# Shaping a minibinder against a Bacillus 5' nucleotidase

The target, an NT5C-type 5' nucleotidase from Bacillus (possibly one domain of it): MNIGLDIDGTLTKLDRVLEVFNRECKNELTLEDIQYYDLHKCYGVSKDIEKNVWVQYGDYIVKNAVPIKNLRVIVEKFRDISNKIILITSRPKTQREITEAWLKENGVKYDELVFATRDKCFYVPKYNLNVLVDDNPAELMALRNSPFRSVCEGWIIDQPYNKGCYADKRIMFFDDGTMVNILGAQSGRVRG

The starting minibinder, 63 residues long: MSDNEYYAYQYEKDDPYDYLVDKNGKVKRVPKGSVKDGSLYEILELVDKGDDDQRVLRVRKKN

The two are predicted to dock like this:
Amino acid sequence: MNIGLDIDGTLTKLDRVLEVFNRECKNELTLEDIQYYDLHKCYGVSKDIEKNVWVQYGDYIVKNAVPIKNLRVIVEKFRDISNKIILITSRPKTQREITEAWLKENGVKYDELVFATRDKCFYVPKYNLNVLVDDNPAELMALRNSPFRSVCEGWIIDQPYNKGCYADKRIMFFDDGTMVNILGAQSGRVRG
Amino acid sequence: MSDNEYYAYQYEKDDPYDYLVDKNGKVKRVPKGSVKDGSLYEILELVDKGDDDQRVLRVRKKN
């Protein structure tokens, strides 16, 4: 089983993103306020303003990204169920060196690092992906609408901005390095 | 898509393969150029075009 594994919002927390966007957009949003994947919608600013923040501060955000707690343990759990880990990121290719440095500093072991220039499901044939793991609901929607929906599962990393996203699994990471599929297991207990 | 049709996924120029996806999502690799030479496959449609010669073609096997 080959796993396509996202970096930002999956292996990283949003701390650095929130720090920069709160400062640049003069706001005090918390993670729970991030109800949309597109930050310009969350902050009430134009797409162009968001783009400029990424152009100006993207390298800082990437270089100083806060890893999830027990990142090495979480990655090892994905490695235990897989033949290959293919890291697939929407980061620009110009960030390859700082991305590789961050991965090395945090002890992330992987087989391939792919800088996607389109929907990540485009890479299913080349890497023989059986699972695509991402926090971005658009990536999982693209997979569901692709020819690969029967051969590649979509696993969503639970975030405030993806609660309505259909996924084959919905994954929560815990600070002790456990990960849990919460899809269906807790739905009967929450009314509200 | 019919039984003899595929989506041909083409990646970077230095990739030694094209990747043919059947109606069930199963993938086989063919040498790069196998689709372009026209002897084995007929190109029916350019489905999608990306950067660095990335594309998806719909093709039909000739035999």

The site on the target includes the helical residues Phe122, Tyr123, Pro125, Lys126, Pro147, Phe148, Ser150 and Val151, with Thr117 and Arg118 in a loop. Residues numbered above 100 belong to the target, and all others to the binder.

Nothing is measured in a lab: both the structures and the effects of mutations are computed. Each design is made from the template, the best design so far, and compared with it.

## Around Pro125, Lys126 and Pro147

Val27, in the binder's third strand, rests against the target's Pro125. What does Val27→Thr do?

The design ranks better and becomes the template. Threonine keeps the Pro125 contact, so the contacts alone do not explain the gain. It has valine's branched shape, and its hydroxyl may suit a partly exposed position.

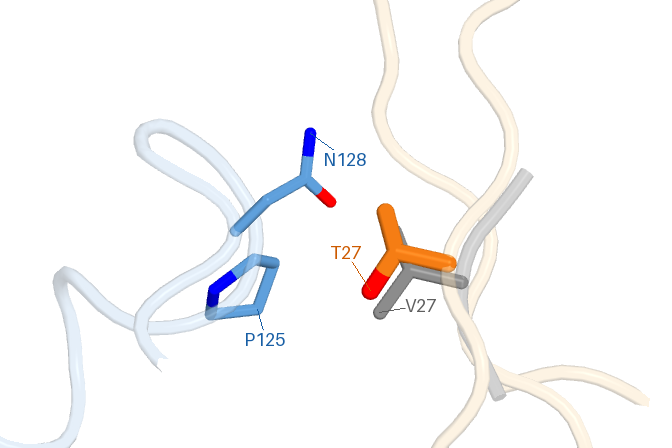
Val27→Thr near Pro125 and Asn128, with the old side chain in gray, the new one in orange and target residues in blue. Each close-up shows one of several predicted models, with close polar atoms joined by dashes; the text counts only contacts that most of the models share.

In a binder loop, Tyr11 lies against Phe122, Tyr123 and Lys126 and hydrogen-bonds to the backbone of Phe122 and Lys126. How does Tyr11→Gly fare?

It is predicted to diminish binding sharply, and the binder can no longer be placed reliably. Glycine removes both ring and hydroxyl and may also loosen the loop; any of these could contribute.

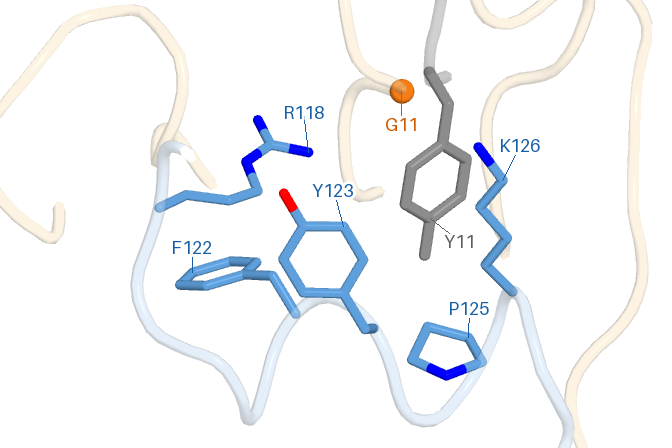
Tyr11→Gly, shown with Arg118, Phe122, Tyr123, Pro125 and Lys126.

Tyr7, in the first strand, leans on the target's Pro147. What follows from Tyr7→Val?

The calculation disfavors it, so Tyr7 stays. Valine makes no lasting contact with the target, probably because it is too short to reach the proline.

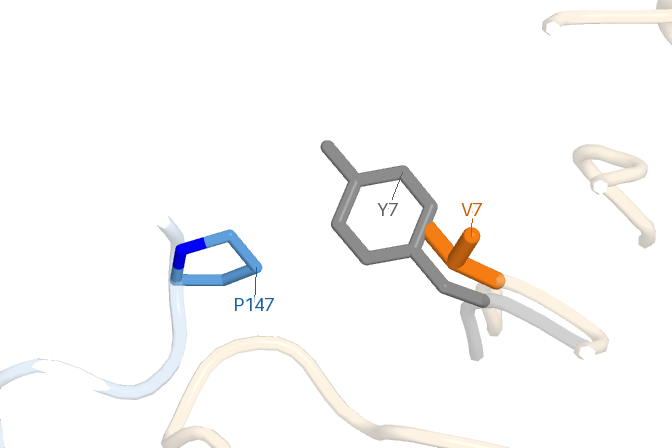
Tyr7→Val beside the target's Pro147.

Arg29, in the third strand, hydrogen-bonds to the backbone of Lys126. What happens when Arg29→Glu reverses its charge?

The ranking is about the same, and the template is unchanged. Glutamate has no consistent target contact, which suggests that the arginine's bond contributes little.

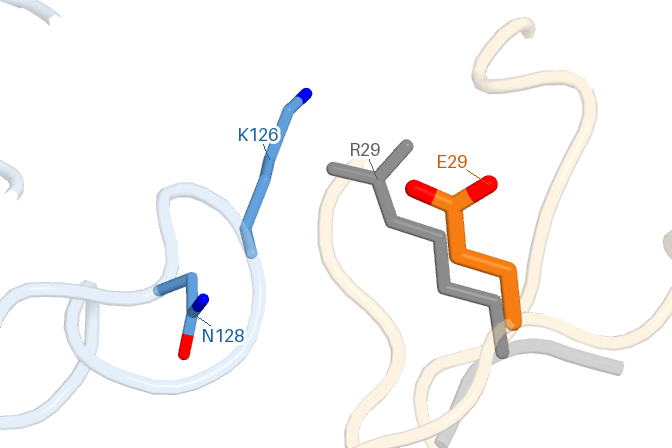
Arg29→Glu, with Lys126 and Asn128.

## The Phe148 helix and its neighbors

Tyr9, in the first strand, sits against Phe122, Pro125 and Phe148. What is the effect of Tyr9→Val?

This design ranks far worse, and its position on the target becomes uncertain. These target residues form a nonpolar patch, which a small branched side chain probably cannot cover as a broad ring does.

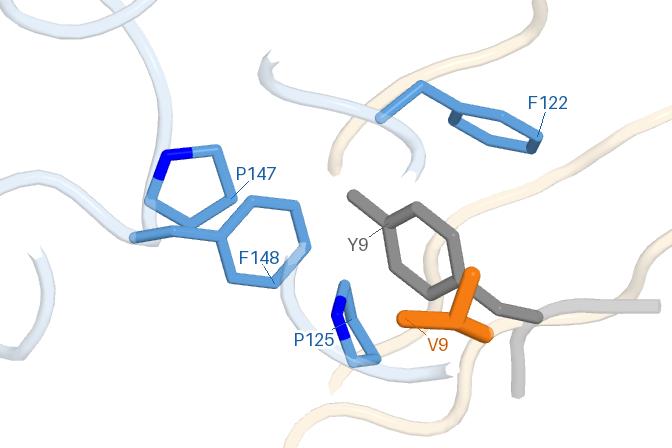
Tyr9→Val among Phe122, Pro125, Pro147 and Phe148.

The loop residue Asn24 hydrogen-bonds through its own backbone to the target's Ser150. Does Asn24→Ser change anything?

Predicted binding is essentially unchanged, and the mutation is not kept. Serine makes the same bond, as is reasonable for a contact that uses the main chain.

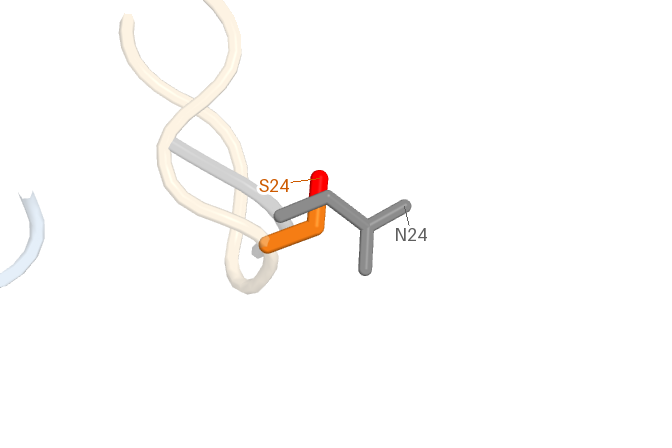
Asn24→Ser, with no target residue near enough to be drawn.

Val21, in the second strand, touches Pro125 and Phe148. How does the larger side chain of Val21→Tyr fare?

It ranks level with the template, which keeps valine. Tyrosine meets the same residues. Elsewhere, Thr27 gains a hydrogen bond to the Pro125 backbone and Gln54 contacts Arg118, while Tyr19 leaves Pro125 and Asn24 loses its bond to Ser150. There seems to be room for a ring, with gains and losses roughly cancelling.

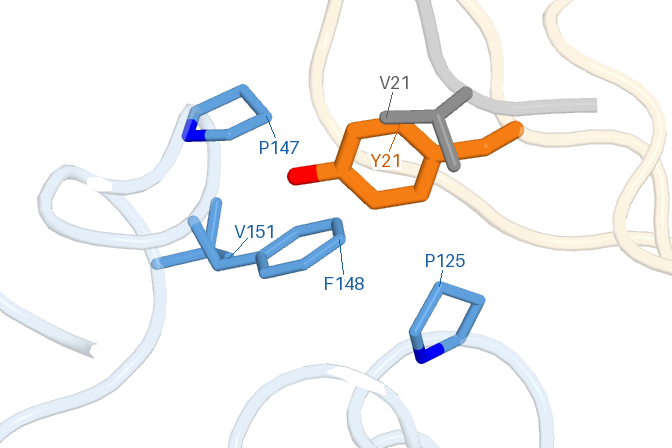
Val21→Tyr, with Pro125, Pro147, Phe148 and Val151.

## From Arg118 across to Val151

Asp48, in the fourth strand, forms a salt bridge with the target's Arg118. What comes of Asp48→Tyr?

The calculation strongly disfavors it and finds no dependable binding arrangement. The likely cause is the loss of the negative charge that pairs with arginine.

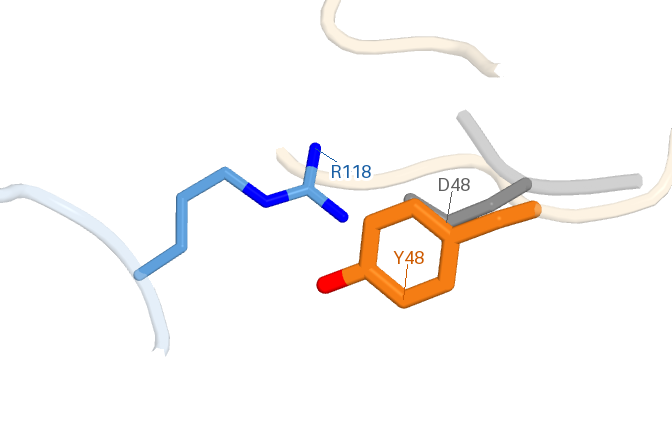
Asp48→Tyr near Arg118, with the variant overlaid on the template's pose.

Gly25, in the third strand, only grazes Pro147, Phe148 and Val151. What does the methyl group of Gly25→Ala do?

It is predicted to boost binding, and this design becomes the template. Alanine settles against Val151, although the Asn24 bond to Ser150 disappears. The methyl probably fills a small nonpolar gap and may also stiffen the backbone.

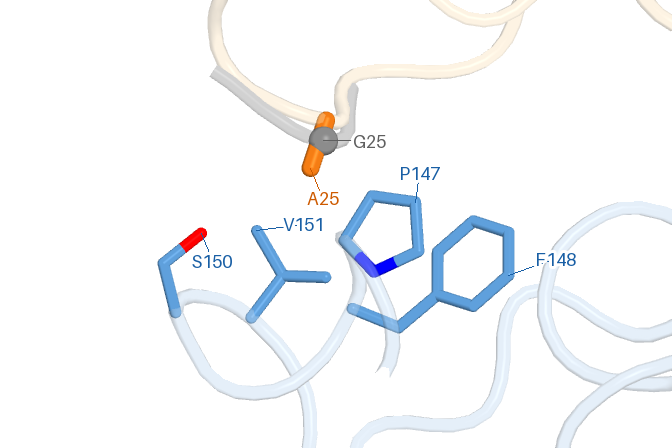
Gly25→Ala, with Pro147, Phe148, Ser150 and Val151.

Tyr9 still lies on Phe122, Pro125 and Phe148. What if Tyr9→Phe removes just its hydroxyl?

The calculation has no clear preference, and tyrosine stays. Phenylalanine covers the same patch, while Arg29 bonds to the Lys126 backbone and Val56 picks up contact with Phe122. The hydroxyl appears dispensable as long as the ring remains.

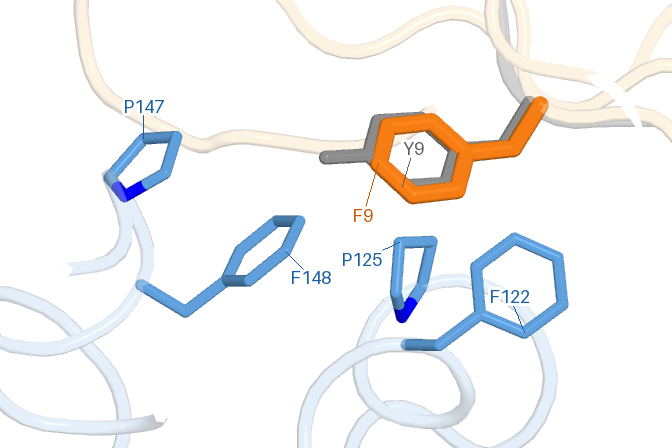
Tyr9→Phe among Phe122, Pro125, Pro147 and Phe148.

## Along Lys126 and Pro125

The loop residue Asp15 makes a salt bridge with Lys126. How does Asp15→Gln compare?

It ranks worse and is set aside. Glutamine hydrogen-bonds to Lys126, and contacts appear between Tyr7 and Pro147 and between Val56 and Phe122. Even so, a neutral amide seems a poorer partner for lysine than a carboxylate.

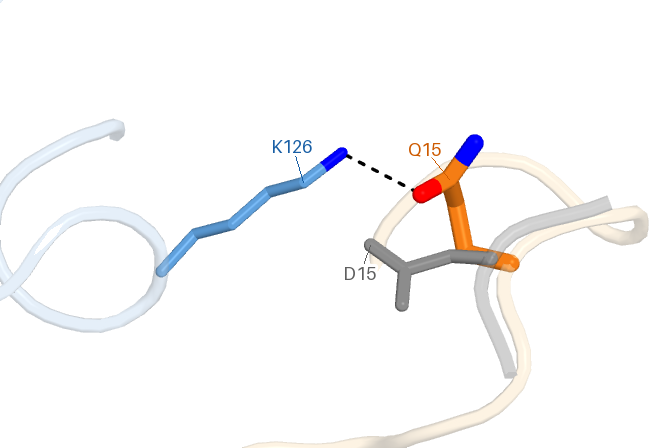
Asp15→Gln beside the target's Lys126.

Tyr19, in the second strand, lies along Pro125 and Lys126. What does Tyr19→Leu do?

Predicted binding diminishes greatly, with no trustworthy placement of the binder. Leucine is nonpolar too, but it may lack the reach and flat face needed to cover both the proline and the lysine's carbon chain.

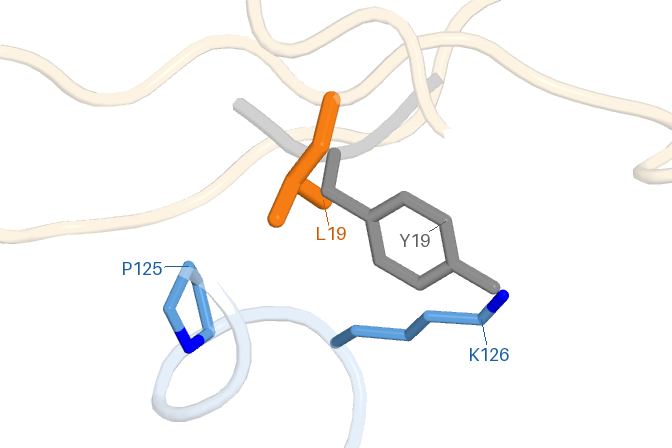
Tyr19→Leu, with Pro125 and Lys126.

Thr27 rests on Pro125, as valine did before it. What is the outcome of Thr27→Phe?

The design is disfavored, and threonine remains. Phenylalanine touches more of the target, reaching Val124, Asn128 and Phe148 as well as Pro125. A wider contact need not be a better fit: the ring may crowd a spot suited to a compact side chain.

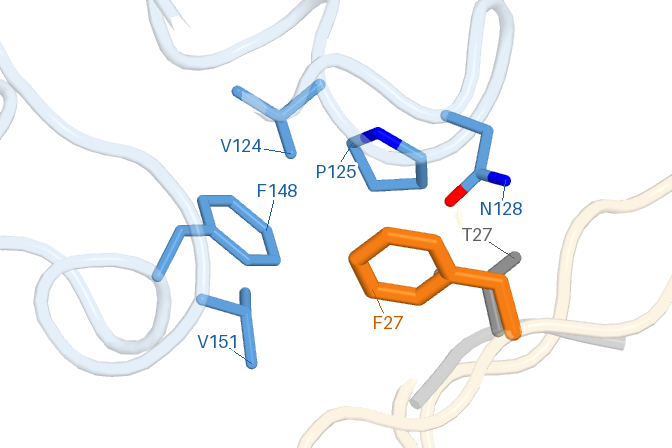
Thr27→Phe, with Val124, Pro125, Asn128, Phe148 and Val151.

## The Arg118 loop and the nonpolar patch

Asp48 pairs with Arg118 in the template. How does a small polar replacement, Asp48→Thr, perform?

It ranks far worse, and the modelled complex becomes unreliable. Bulky tyrosine and compact threonine fare alike, pointing to the missing charge more than to size.

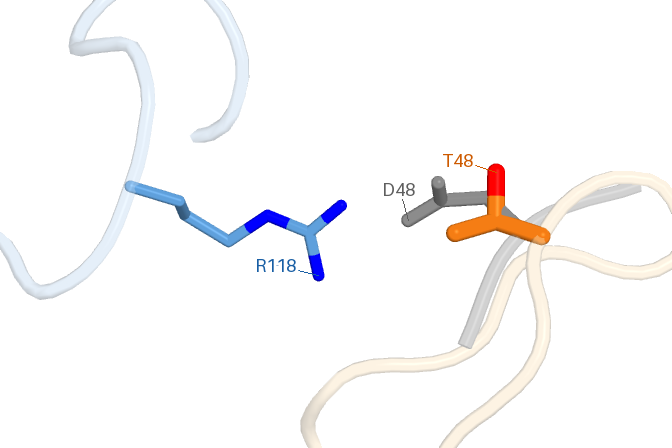
Asp48→Thr near Arg118, with the variant overlaid on the template's pose.

Val21 meets Pro125 and Phe148. What happens when Val21→Ala shortens it?

The mutation is predicted to diminish binding severely, leaving no well-defined docking. Since tyrosine is tolerated here, the position seems to need a minimum of nonpolar bulk, and alanine probably leaves a gap.

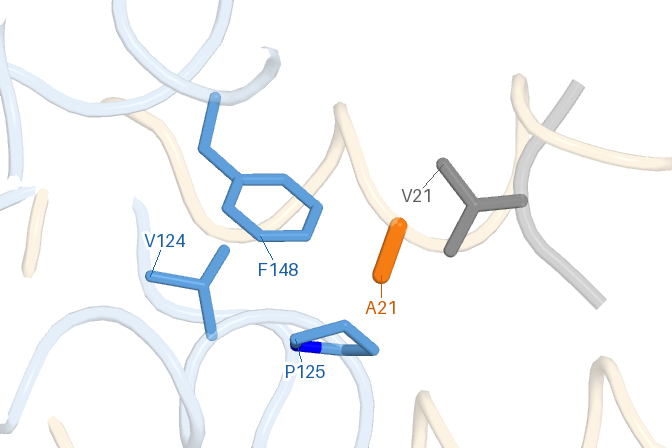
Val21→Ala near Val124, Pro125 and Phe148, with the variant overlaid on the template's pose.

The Tyr9 ring spans Phe122, Pro125 and Phe148. What does Tyr9→Leu make of that patch?

The calculation heavily disfavors it and cannot position the binder with confidence. Taken with the valine and phenylalanine designs, this suggests that the patch calls for an aromatic ring, beyond simple hydrophobicity.

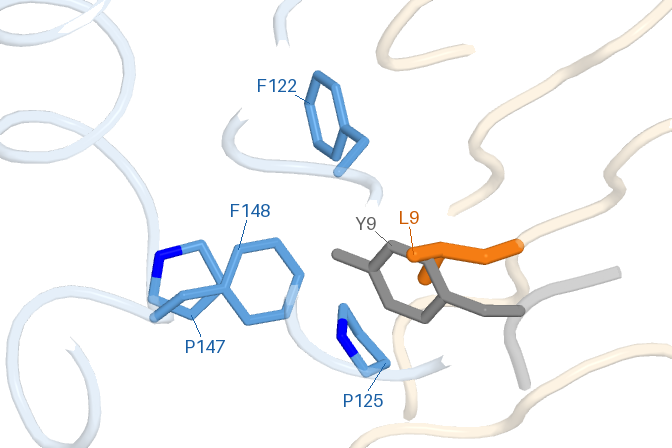
Tyr9→Leu among Phe122, Pro125, Pro147 and Phe148.

The loop residue Gln54 hydrogen-bonds to Thr117 and touches Phe122. How does Gln54→Met fare?

It ranks better and becomes the template. Methionine keeps the Phe122 contact, and its backbone hydrogen-bonds to Arg118. The binder's Asp52 now bonds to Thr117 and forms a salt bridge with Arg118, while Val56 meets Phe122. A nonpolar side chain may suit the phenylalanine better and let the loop settle differently, though these contributions cannot be separated.

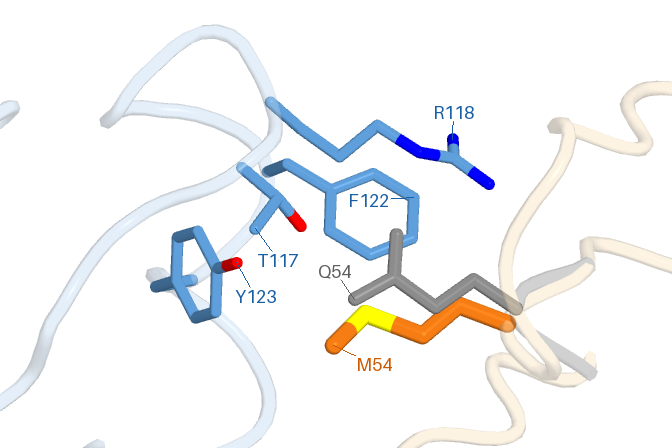
Gln54→Met, with Thr117, Arg118, Phe122 and Tyr123.

## The resulting interface

The best design carries Gly25→Ala, Val27→Thr and Gln54→Met. It ranks far better than the starting binder, and its interface is predicted with confidence.

Its sequence: MSDNEYYAYQYEKDDPYDYLVDKNAKTKRVPKGSVKDGSLYEILELVDKGDDDMRVLRVRKKN

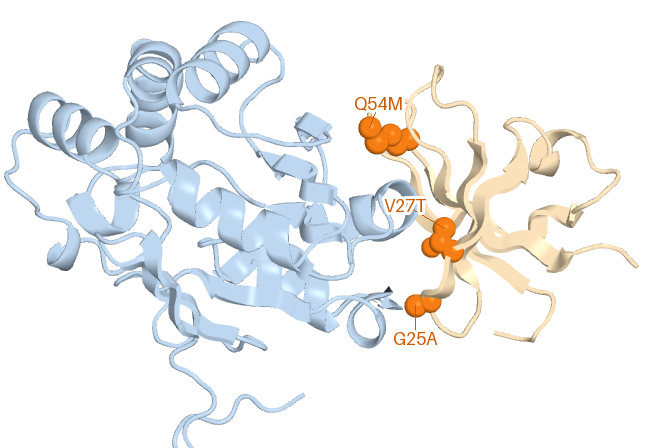
The whole final complex, with the target in pale blue, the binder in pale orange and side chains that differ from the start as orange spheres.

On the target's nonpolar patch of Phe122, Pro125 and Phe148, the predictions favor an aromatic ring at binder position 9, either tyrosine or phenylalanine, and at least valine's bulk at 21. They also favor keeping Tyr11 and Tyr19 along the helix bearing Lys126, and Tyr7 near Pro147.

For the target's positive charges, they favor acidic partners: Asp48 for Arg118 above all, and Asp15 for Lys126. Asp52 and Glu12 also pair with Arg118 and Lys126, respectively, in the final model, but neither is tested by mutation.

Around this core, the calculation prefers alanine at 25 against Val151, compact threonine at 27 against Pro125, and methionine at 54 against Phe122. Positions 24 and 29 tolerate the replacements tried. The changes to avoid, by these predictions, are trading the interface tyrosines for nonaromatic residues, neutralizing Asp15 or Asp48, shrinking Val21, and placing a bulky ring at 27.